The target was a nitroreductase from Syntrophomonadaceae, with the sequence: MNTLDAIAKRRSIRKYKSEQIEDANLEQVIKAGQIAPNAGPFHISVIQNAELLNKIAEVSVQAMKDSGIKMMMNRAAVPGFSPLYGAPTLVVLSASPKNPYSMANIAAAGANMTVAATDLGLGSCLMATPELGFKADAALAAAAGIPEGFSVILCATLGHIDDDVKIPARTETDNVNYIK

The starting design was a 94-residue minibinder: GESLAEALEKLKEFLEKHKDDLPEDLLAVVREFLEAAEGAAEDEDDEDKSAREILRNKGAKAIEFIKMMQFELDDYGNELGEILNDILDALRDN

Modelled complex:
Amino acid sequence: MNTLDAIAKRRSIRKYKSEQIEDANLEQVIKAGQIAPNAGPFHISVIQNAELLNKIAEVSVQAMKDSGIKMMMNRAAVPGFSPLYGAPTLVVLSASPKNPYSMANIAAAGANMTVAATDLGLGSCLMATPELGFKADAALAAAAGIPEGFSVILCATLGHIDDDVKIPARTETDNVNYIK
Amino acid sequence: GESLAEALEKLKEFLEKHKDDLPEDLLAVVREFLEAAEGAAEDEDDEDKSAREILRNKGAKAIEFIKMMQFELDDYGNELGEILNDILDALRDN
């Protein structure tokens, strides 16, 4: 599809098929993230190992339960909740917490990847919640290949959109003015 | 100027509008806040403003939680955040 159609069609997808995505499509999505505008180094970890994905989800849920924050605890207690929404691929974006541009770099990379995924007929969801698992378990960060000195900033799910997903119309936003 | 009752009505409309397209875990958070806010709105003892302070603290925490989930919520997070800010503003002005 053309770029503007992919941007318009992109939505956060929260239910996925179990089938893994094709390597050629994965490579294009990752490349889109690599070439996003950035102001310093960041790292992309691509996780398709089911045992590691399950562990990330489990540790993240346990971190929410242990948070002492009622809203997080209530969210974690919902039956069937997974912070990965059942996605077969998780893209983990990490960078130095000392670089003030790390969030901006990773948000730009993440946005590019979500648009590229949409163009390829895939679903994605850019999210922060799996960071809780990586913070709670240093061995998990090591297993994901997070470089020393880097922290997880955002993650993106990636997968085939489940047949039951319904995507409502976007909410209209009145937040633009023009000076001509 | 928006009253607390008007802001709470927007939150109820948000829940009804999105009950079929947002995951239950996200809807549960919004429902819990709405129940607390409705309870505080029915408090007629103005000498004890603790219920309003408790709700204001819960609203601030809810906004922090929404910000943590902002990308995940997509444009729903903006809509919800504006409604919660309206509620907090109404609580501060009254």
């Amino acid at each position: 599809m053309n770029t503007l159609d992919a941007i318009a069609k992109r939505r956060s997808i929260r239910k996925y098929k179990s089938e893994q995505i094709e390597d050629a499509n994965l490579e294009q999505v990752i490349k889109a993230g690599q070439i996003a505008p950035n102001a310093g180094p960041f790292h992309i970890s691509v996780i398709q190992n089911a045992e590691l994905l399950n562990k990330i989800a489990e540790v993240s849920v346990q971190a929410m339960k242990d948070s002492g924050i009622k809203m997080m605890m209530n969210r974690a207690a919902v039956p069937g909740f997974s912070p990965l929404y059942g996605a077969p691929t998780l893209v983990v974006l990490s960078a130095s917490p000392k670089n003030p541009y790390s969030m901006a770099n990773i948000a730009a990379a993440g946005a590019n990847m979500t648009v590229a995924a949409t163009d390829l007929g895939l679903g994605s969801c850019l999210m922060a919640t799996p960071e809780l698992g990586f913070k709670a378990d240093a061995a998990l960060a090591a297993a994901a290949g997070i470089p020393e000195g880097f922290s997880v900033i955002l993650c993106a799910t990636l997968g085939h959109i489940d047949d039951d997903v319904k995507i409502p119309a976007r909410t209209e936003t009145d937040n633009v003015n023009y000076i001509k | 100027g928006e009253s607390l009752a008007e802001a709470l009505e927007k939150l109820k409309e948000f829940l009804e509008k999105h009950k079929d397209d947002l995951p239950e875990d996200l809807l549960a958070v919004v429902r819990e806040f709405l129940e607390a806010a409705e309870g505080a709105a029915e408090d007629e003892d103005d000498e004890d403003k603790s219920a309003r302070e408790i709700l204001r603290n819960k609203g601030a925490k809810a906004i922090e939680f929404i910000k943590m989930m902002q990308f995940e919520l997509d444009d729903y997070g903006n809509e919800l955040g504006e409604i919660l800010n309206d509620i907090l503003d109404a609580l501060r002005d009254n």

The site combined a helical stretch of the target, bearing Lys70, Met71, Met72 and Arg75, with a strand around Leu126 and a basic loop containing Arg10, Arg11 and Arg14. The binder's second and third helices covered the methionines, the third also reached the strand, and the fourth presented acidic side chains to the loop.

All effects described here were computed at the interfaces of predicted structures rather than measured. Each step mutated the template, meaning the best design up to that point.

The first step combined E24Q and F71A, and computationally this binder bound less favorably than the template. No reliable placement on the target emerged. Binder Glu24 had only grazed target Val78, whereas binder Phe71 had rested against target Leu126 and Leu154. Losing that hydrophobic contact was the likelier cause, although the mutations were not separated.

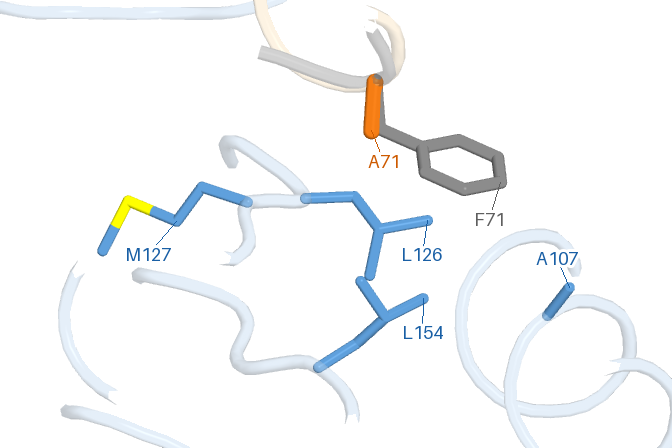
F71A is shown near target Ala107, Leu126, Met127 and Leu154, with the old side chain gray, the new one orange and target residues blue. Each close-up shows one of several predicted models, with close polar atoms joined by dashes; the discussion ignores those that don't recur across predictions.

With N78Y, the complex was predicted to form more readily, and this variant became the template. Binder Asn78, in the fourth helix, had lacked a steady partner, but tyrosine lay against target Thr173 and Asn175. The larger ring apparently extended the interface onto this loop. Binder Phe71 also gained a backbone hydrogen bond to target Ser12.

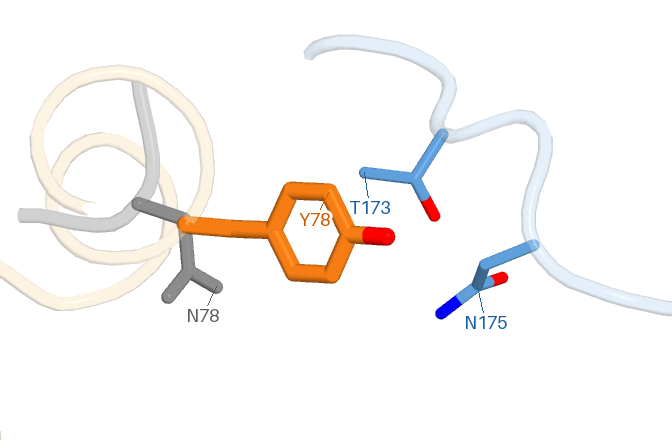
N78Y is shown with target Thr173 and Asn175.

Applied together, L26F, A62E and Y76F were predicted to be binding-neutral and were not kept. Binder Glu62 hydrogen-bonded to the backbone of target Lys70 and Met71, and the ring at binder position 76 traded target Pro168 for Thr171. However, binder position 26 lost target Arg14, and binder Glu32 stopped packing against target Lys70 and Met71. Gains and losses may have cancelled.

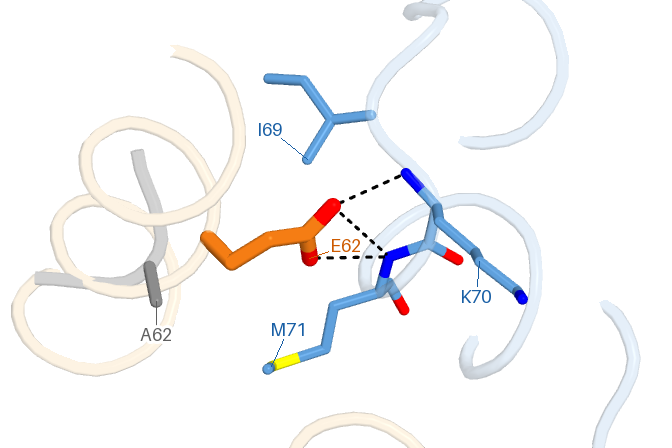
A62E is shown with target Ile69, Lys70 and Met71.

The binder bearing F65Y and F71L was expected to stick less well than the template and was set aside. Its Tyr65 stayed on target Met71 and Met72 and added a hydrogen bond to target Arg75. Its Leu71 still met target Leu126 and Leu154 but lacked the backbone bond to target Ser12. An added hydrogen bond thus did not ensure a gain, though neither mutation could be blamed alone.

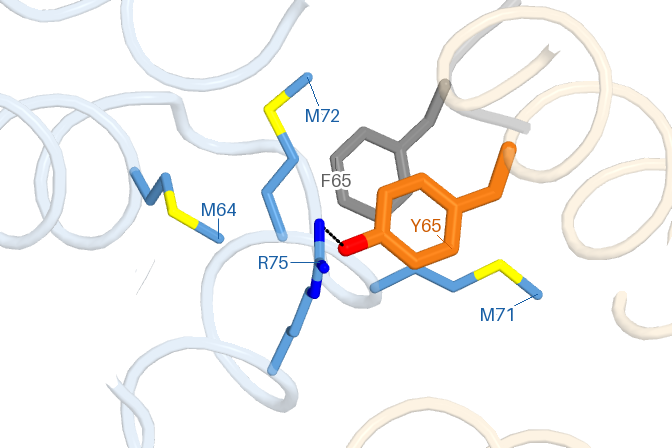
F65Y is shown with target Met64, Met71, Met72 and Arg75.

Computationally, the binder carrying D25E, V29F and K58G bound less favorably, leaving the template unchanged. In its second helix, Glu25 preserved the salt bridge to target Arg75 but not the hydrogen bond to target Tyr85, while position 29 switched from target Arg75 to Met71. Binder position 58 had no stable contact in either form, but glycine may have destabilized the third helix.

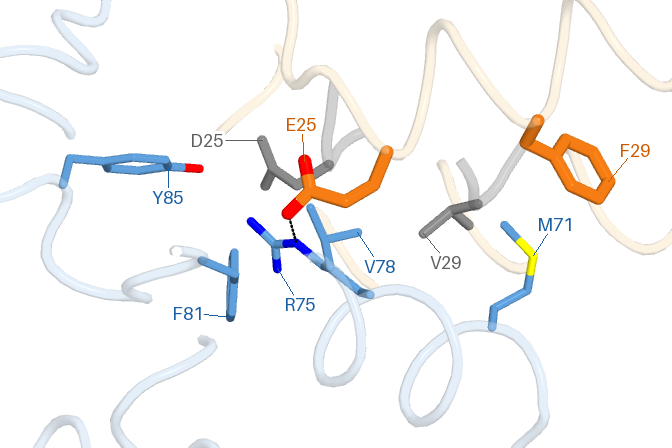
D25E and V29F are shown with target Met71, Arg75, Val78, Phe81 and Tyr85.

After M69L, L73F and D75E, the complex was expected to form more readily, and all three were carried forward. Binder Leu69 only brushed target Arg75, where methionine had packed, and binder Phe73 touched target Arg14 as lightly as leucine had. Binder Glu75 kept the salt bridge to target Arg11 but lost that to Arg170. Binder Glu72 exchanged a hydrogen bond to target Tyr85 for one to the backbone of target Ala128. These contacts did not clearly explain the gain.

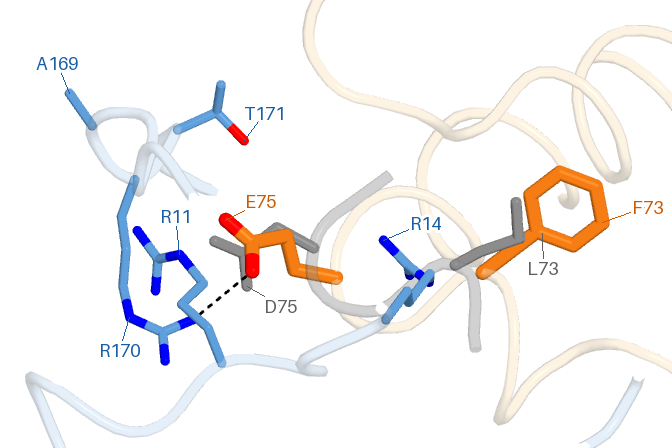
D75E and L73F are shown with target Arg11, Arg14, Ala169, Arg170 and Thr171.

Applied to the new template, V29F, E32K and Y78N strongly disfavored predicted binding and were discarded. Binder Glu32 had lain against target Lys70 and Met71 and hydrogen-bonded to target Asn74; lysine barely reached Asn74, perhaps repelled by nearby positive charge. Binder Asn78 bonded to target Thr173 but gave up Asn175, undoing the earlier extension. Binder Phe29 kept the same partners as valine.

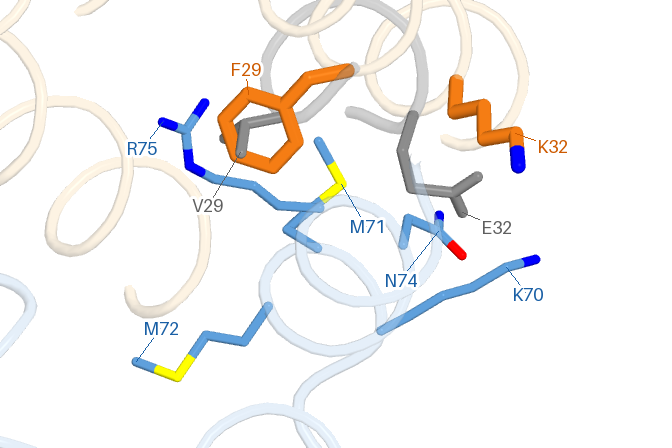
V29F and E32K are shown with target Lys70, Met71, Met72, Asn74 and Arg75.

The binder bearing A28F, A62G and L69M was modelled as sticking less well than the template, which was retained. Its Phe28 settled onto target Asn74 and Val78, and its Met69 regained target Arg75, but its Asp25 lost packing against that arginine and its contacts with target Tyr85. Those losses, or the cost of glycine within a helix, may have outweighed the added packing.

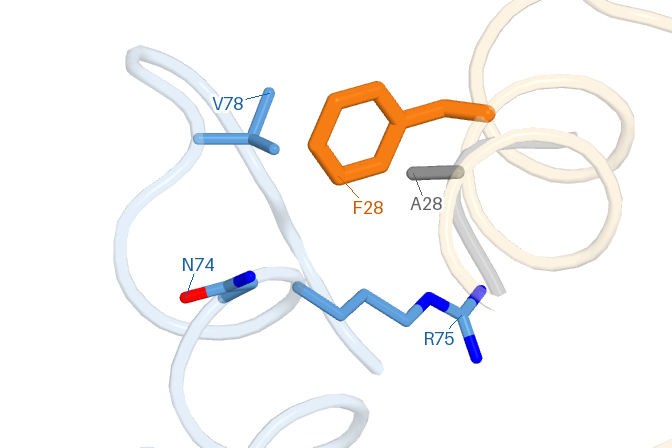
A28F is shown with target Asn74, Arg75 and Val78.

Computationally, the binder carrying F65Y and Q70L bound more favorably and became the template. Its Tyr65 covered target Met71 and Met72 as phenylalanine had, and its position 70 remained without a steady partner. Elsewhere, binder Ala28, Met68 and Leu69 gained packing against target Asn74, Ala128 and Arg75, respectively. Subtly better seating was one possible explanation. Since F65Y had also appeared in an unfavorable pair, the accompanying mutation or the template seemed to matter.

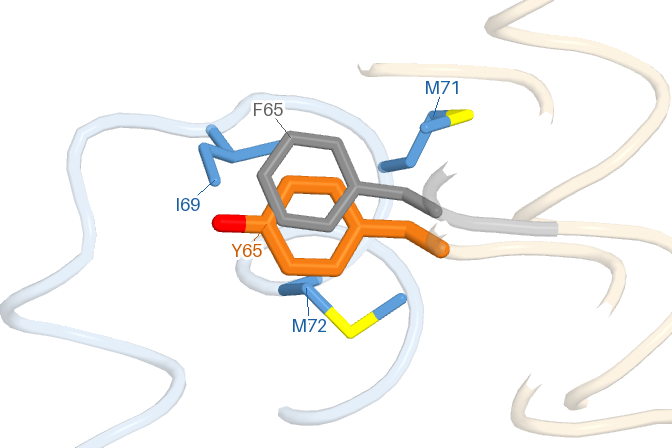
F65Y is shown with target Ile69, Met71 and Met72.

With D25E, L69F and F73S, the complex was predicted to form far less readily, and the template stood. Binder Glu25 lost the salt bridge to target Arg75, binder Phe69 left that arginine for target Thr129, and binder Ser73 lacked the contact that phenylalanine had by then made with target Arg14. Loosening the hold on both arginines plausibly accounted for the drop.

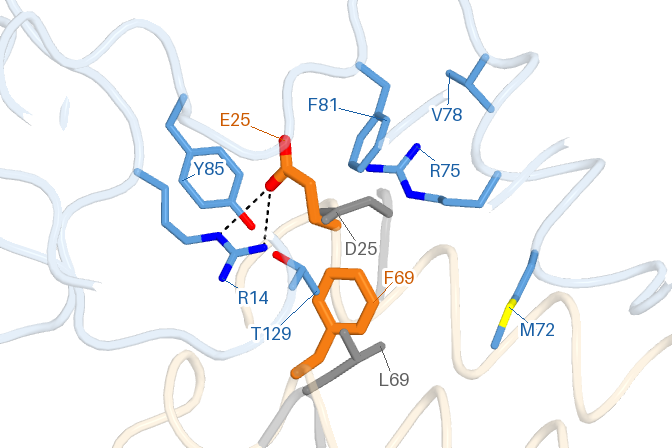
D25E and L69F are shown with target residues including Arg14, Arg75, Phe81, Tyr85 and Thr129.

Introduced together, E32H, F71E and D74Q strongly disfavored modelled binding and were rejected. The binder could not be placed with confidence, so only the old contacts offered clues. The mutations removed the charge pairing binder Asp74 with target Arg10, replaced the glutamate bonded to target Asn74, and put a carboxylate where a ring had met target Leu126. Any of these could have contributed.

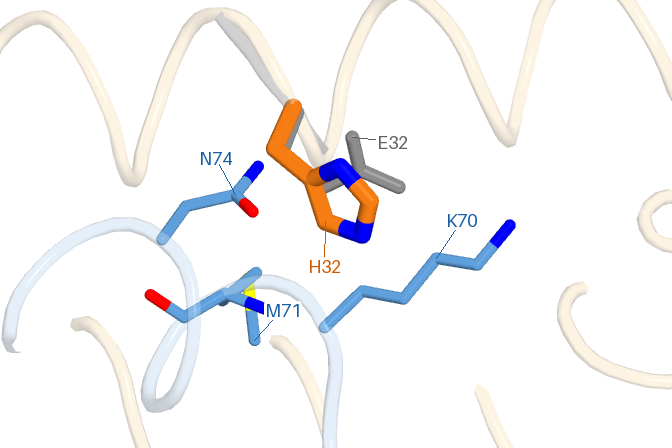
E32H is shown with target Lys70, Met71 and Asn74, the variant overlaid on the template's pose.

The binder bearing I66E and F71N was predicted to stick far worse than the template and was dropped. Its pose shifted, and its Glu66 lost the contact isoleucine had made with target Met71. Its Asn71 left target Ser12 and Leu126 to hydrogen-bond with target Ala128 and Thr129. The new polar bonds apparently could not replace hydrophobic packing.

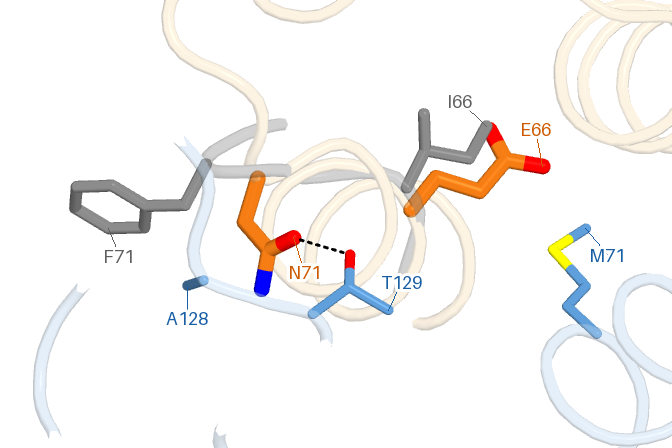
F71N and I66E are shown with target Met71, Ala128 and Thr129, the template overlaid on the variant's pose.

Computationally, the binder carrying F71L alone bound comparably to the template, which stayed in place. Leucine kept the backbone hydrogen bond to target Ser12 and leaned on target Leu154 instead of Leu126. An aromatic ring therefore seemed dispensable here, provided a sizeable hydrophobic side chain remained. The loss in the fourth step was evidently not a general intolerance of leucine.

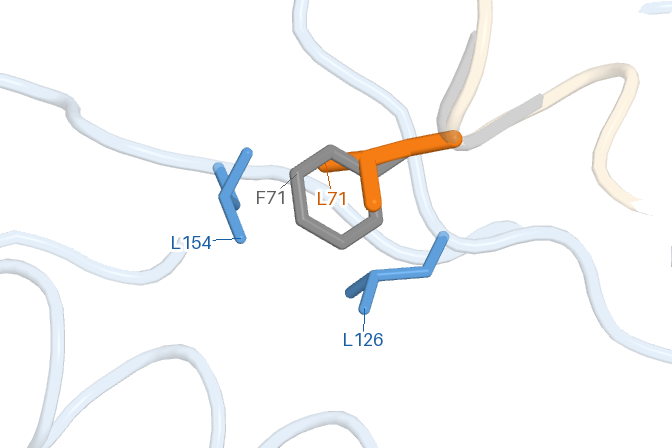
F71L is shown with target Leu126 and Leu154.

After A62S and G77A, the complex was expected to form about as readily, and neither was adopted. Binder Ser62 sat against target Met71 as alanine had, and binder position 77 made no lasting contact either way. Both small changes appeared to be tolerated.

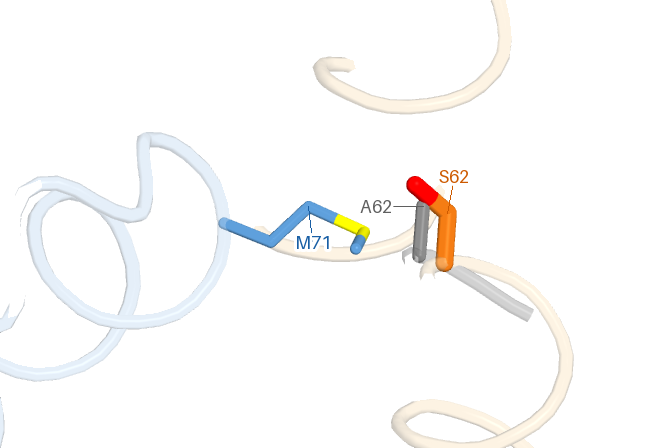
A62S is shown with target Met71.

Applied to the template, Y65L, F71Q and E72M strongly disfavored predicted binding and were not retained. Binder Glu72 had formed a salt bridge with target Arg75, hydrogen bonds with target Tyr85 and Thr129, and backbone bonds with target Arg14 and Leu126. Methionine kept none of these. Binder Gln71 also lost its partners, and binder Leu65 moved from the target's methionines to its Ile69. Dismantling the polar network was probably costly, but its share was not isolated.

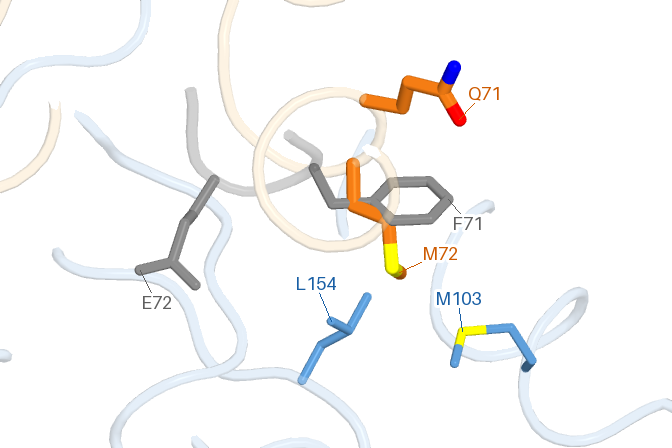
E72M and F71Q are shown with target Met103 and Leu154, the template overlaid on the variant's pose.

The best design was thus the one from the ninth step, carrying F65Y, M69L, Q70L, L73F, D75E and N78Y. Its interface was confidently modelled, and it was predicted to bind far better than the start. Its sequence was: GESLAEALEKLKEFLEKHKDDLPEDLLAVVREFLEAAEGAAEDEDDEDKSAREILRNKGAKAIEYIKMLLFEFDEYGYELGEILNDILDALRDN

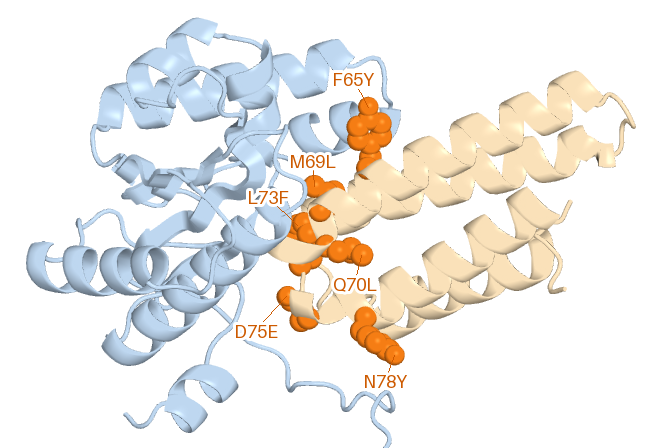
The final complex is shown with the target pale blue, the binder pale orange and side chains differing from the start as orange spheres.

Overall, the predictions favored acidic side chains facing the target's basic residues: binder Asp25 and Glu72 at target Arg75, binder Glu32 beside target Lys70, and binder Asp74 and Glu75 at the arginine-rich loop. They also favored hydrophobic cover, with binder Val29, Ile66 and an aromatic residue at 65 around target Met71, and phenylalanine or leucine at binder position 71 against the target's leucines. Binder Tyr78, reaching target Thr173 and Asn175, was the only gain traced to a single mutation; binder Tyr65, Leu69, Leu70, Phe73 and Glu75 were favored only in groups. The binder changes to avoid, all inferred from combined mutations, were a small or polar residue at 71, a charge at 66, loss of the acids at 32, 72 or 74, a longer acid at 25, phenylalanine at 29 or 69, and glycine in the third helix.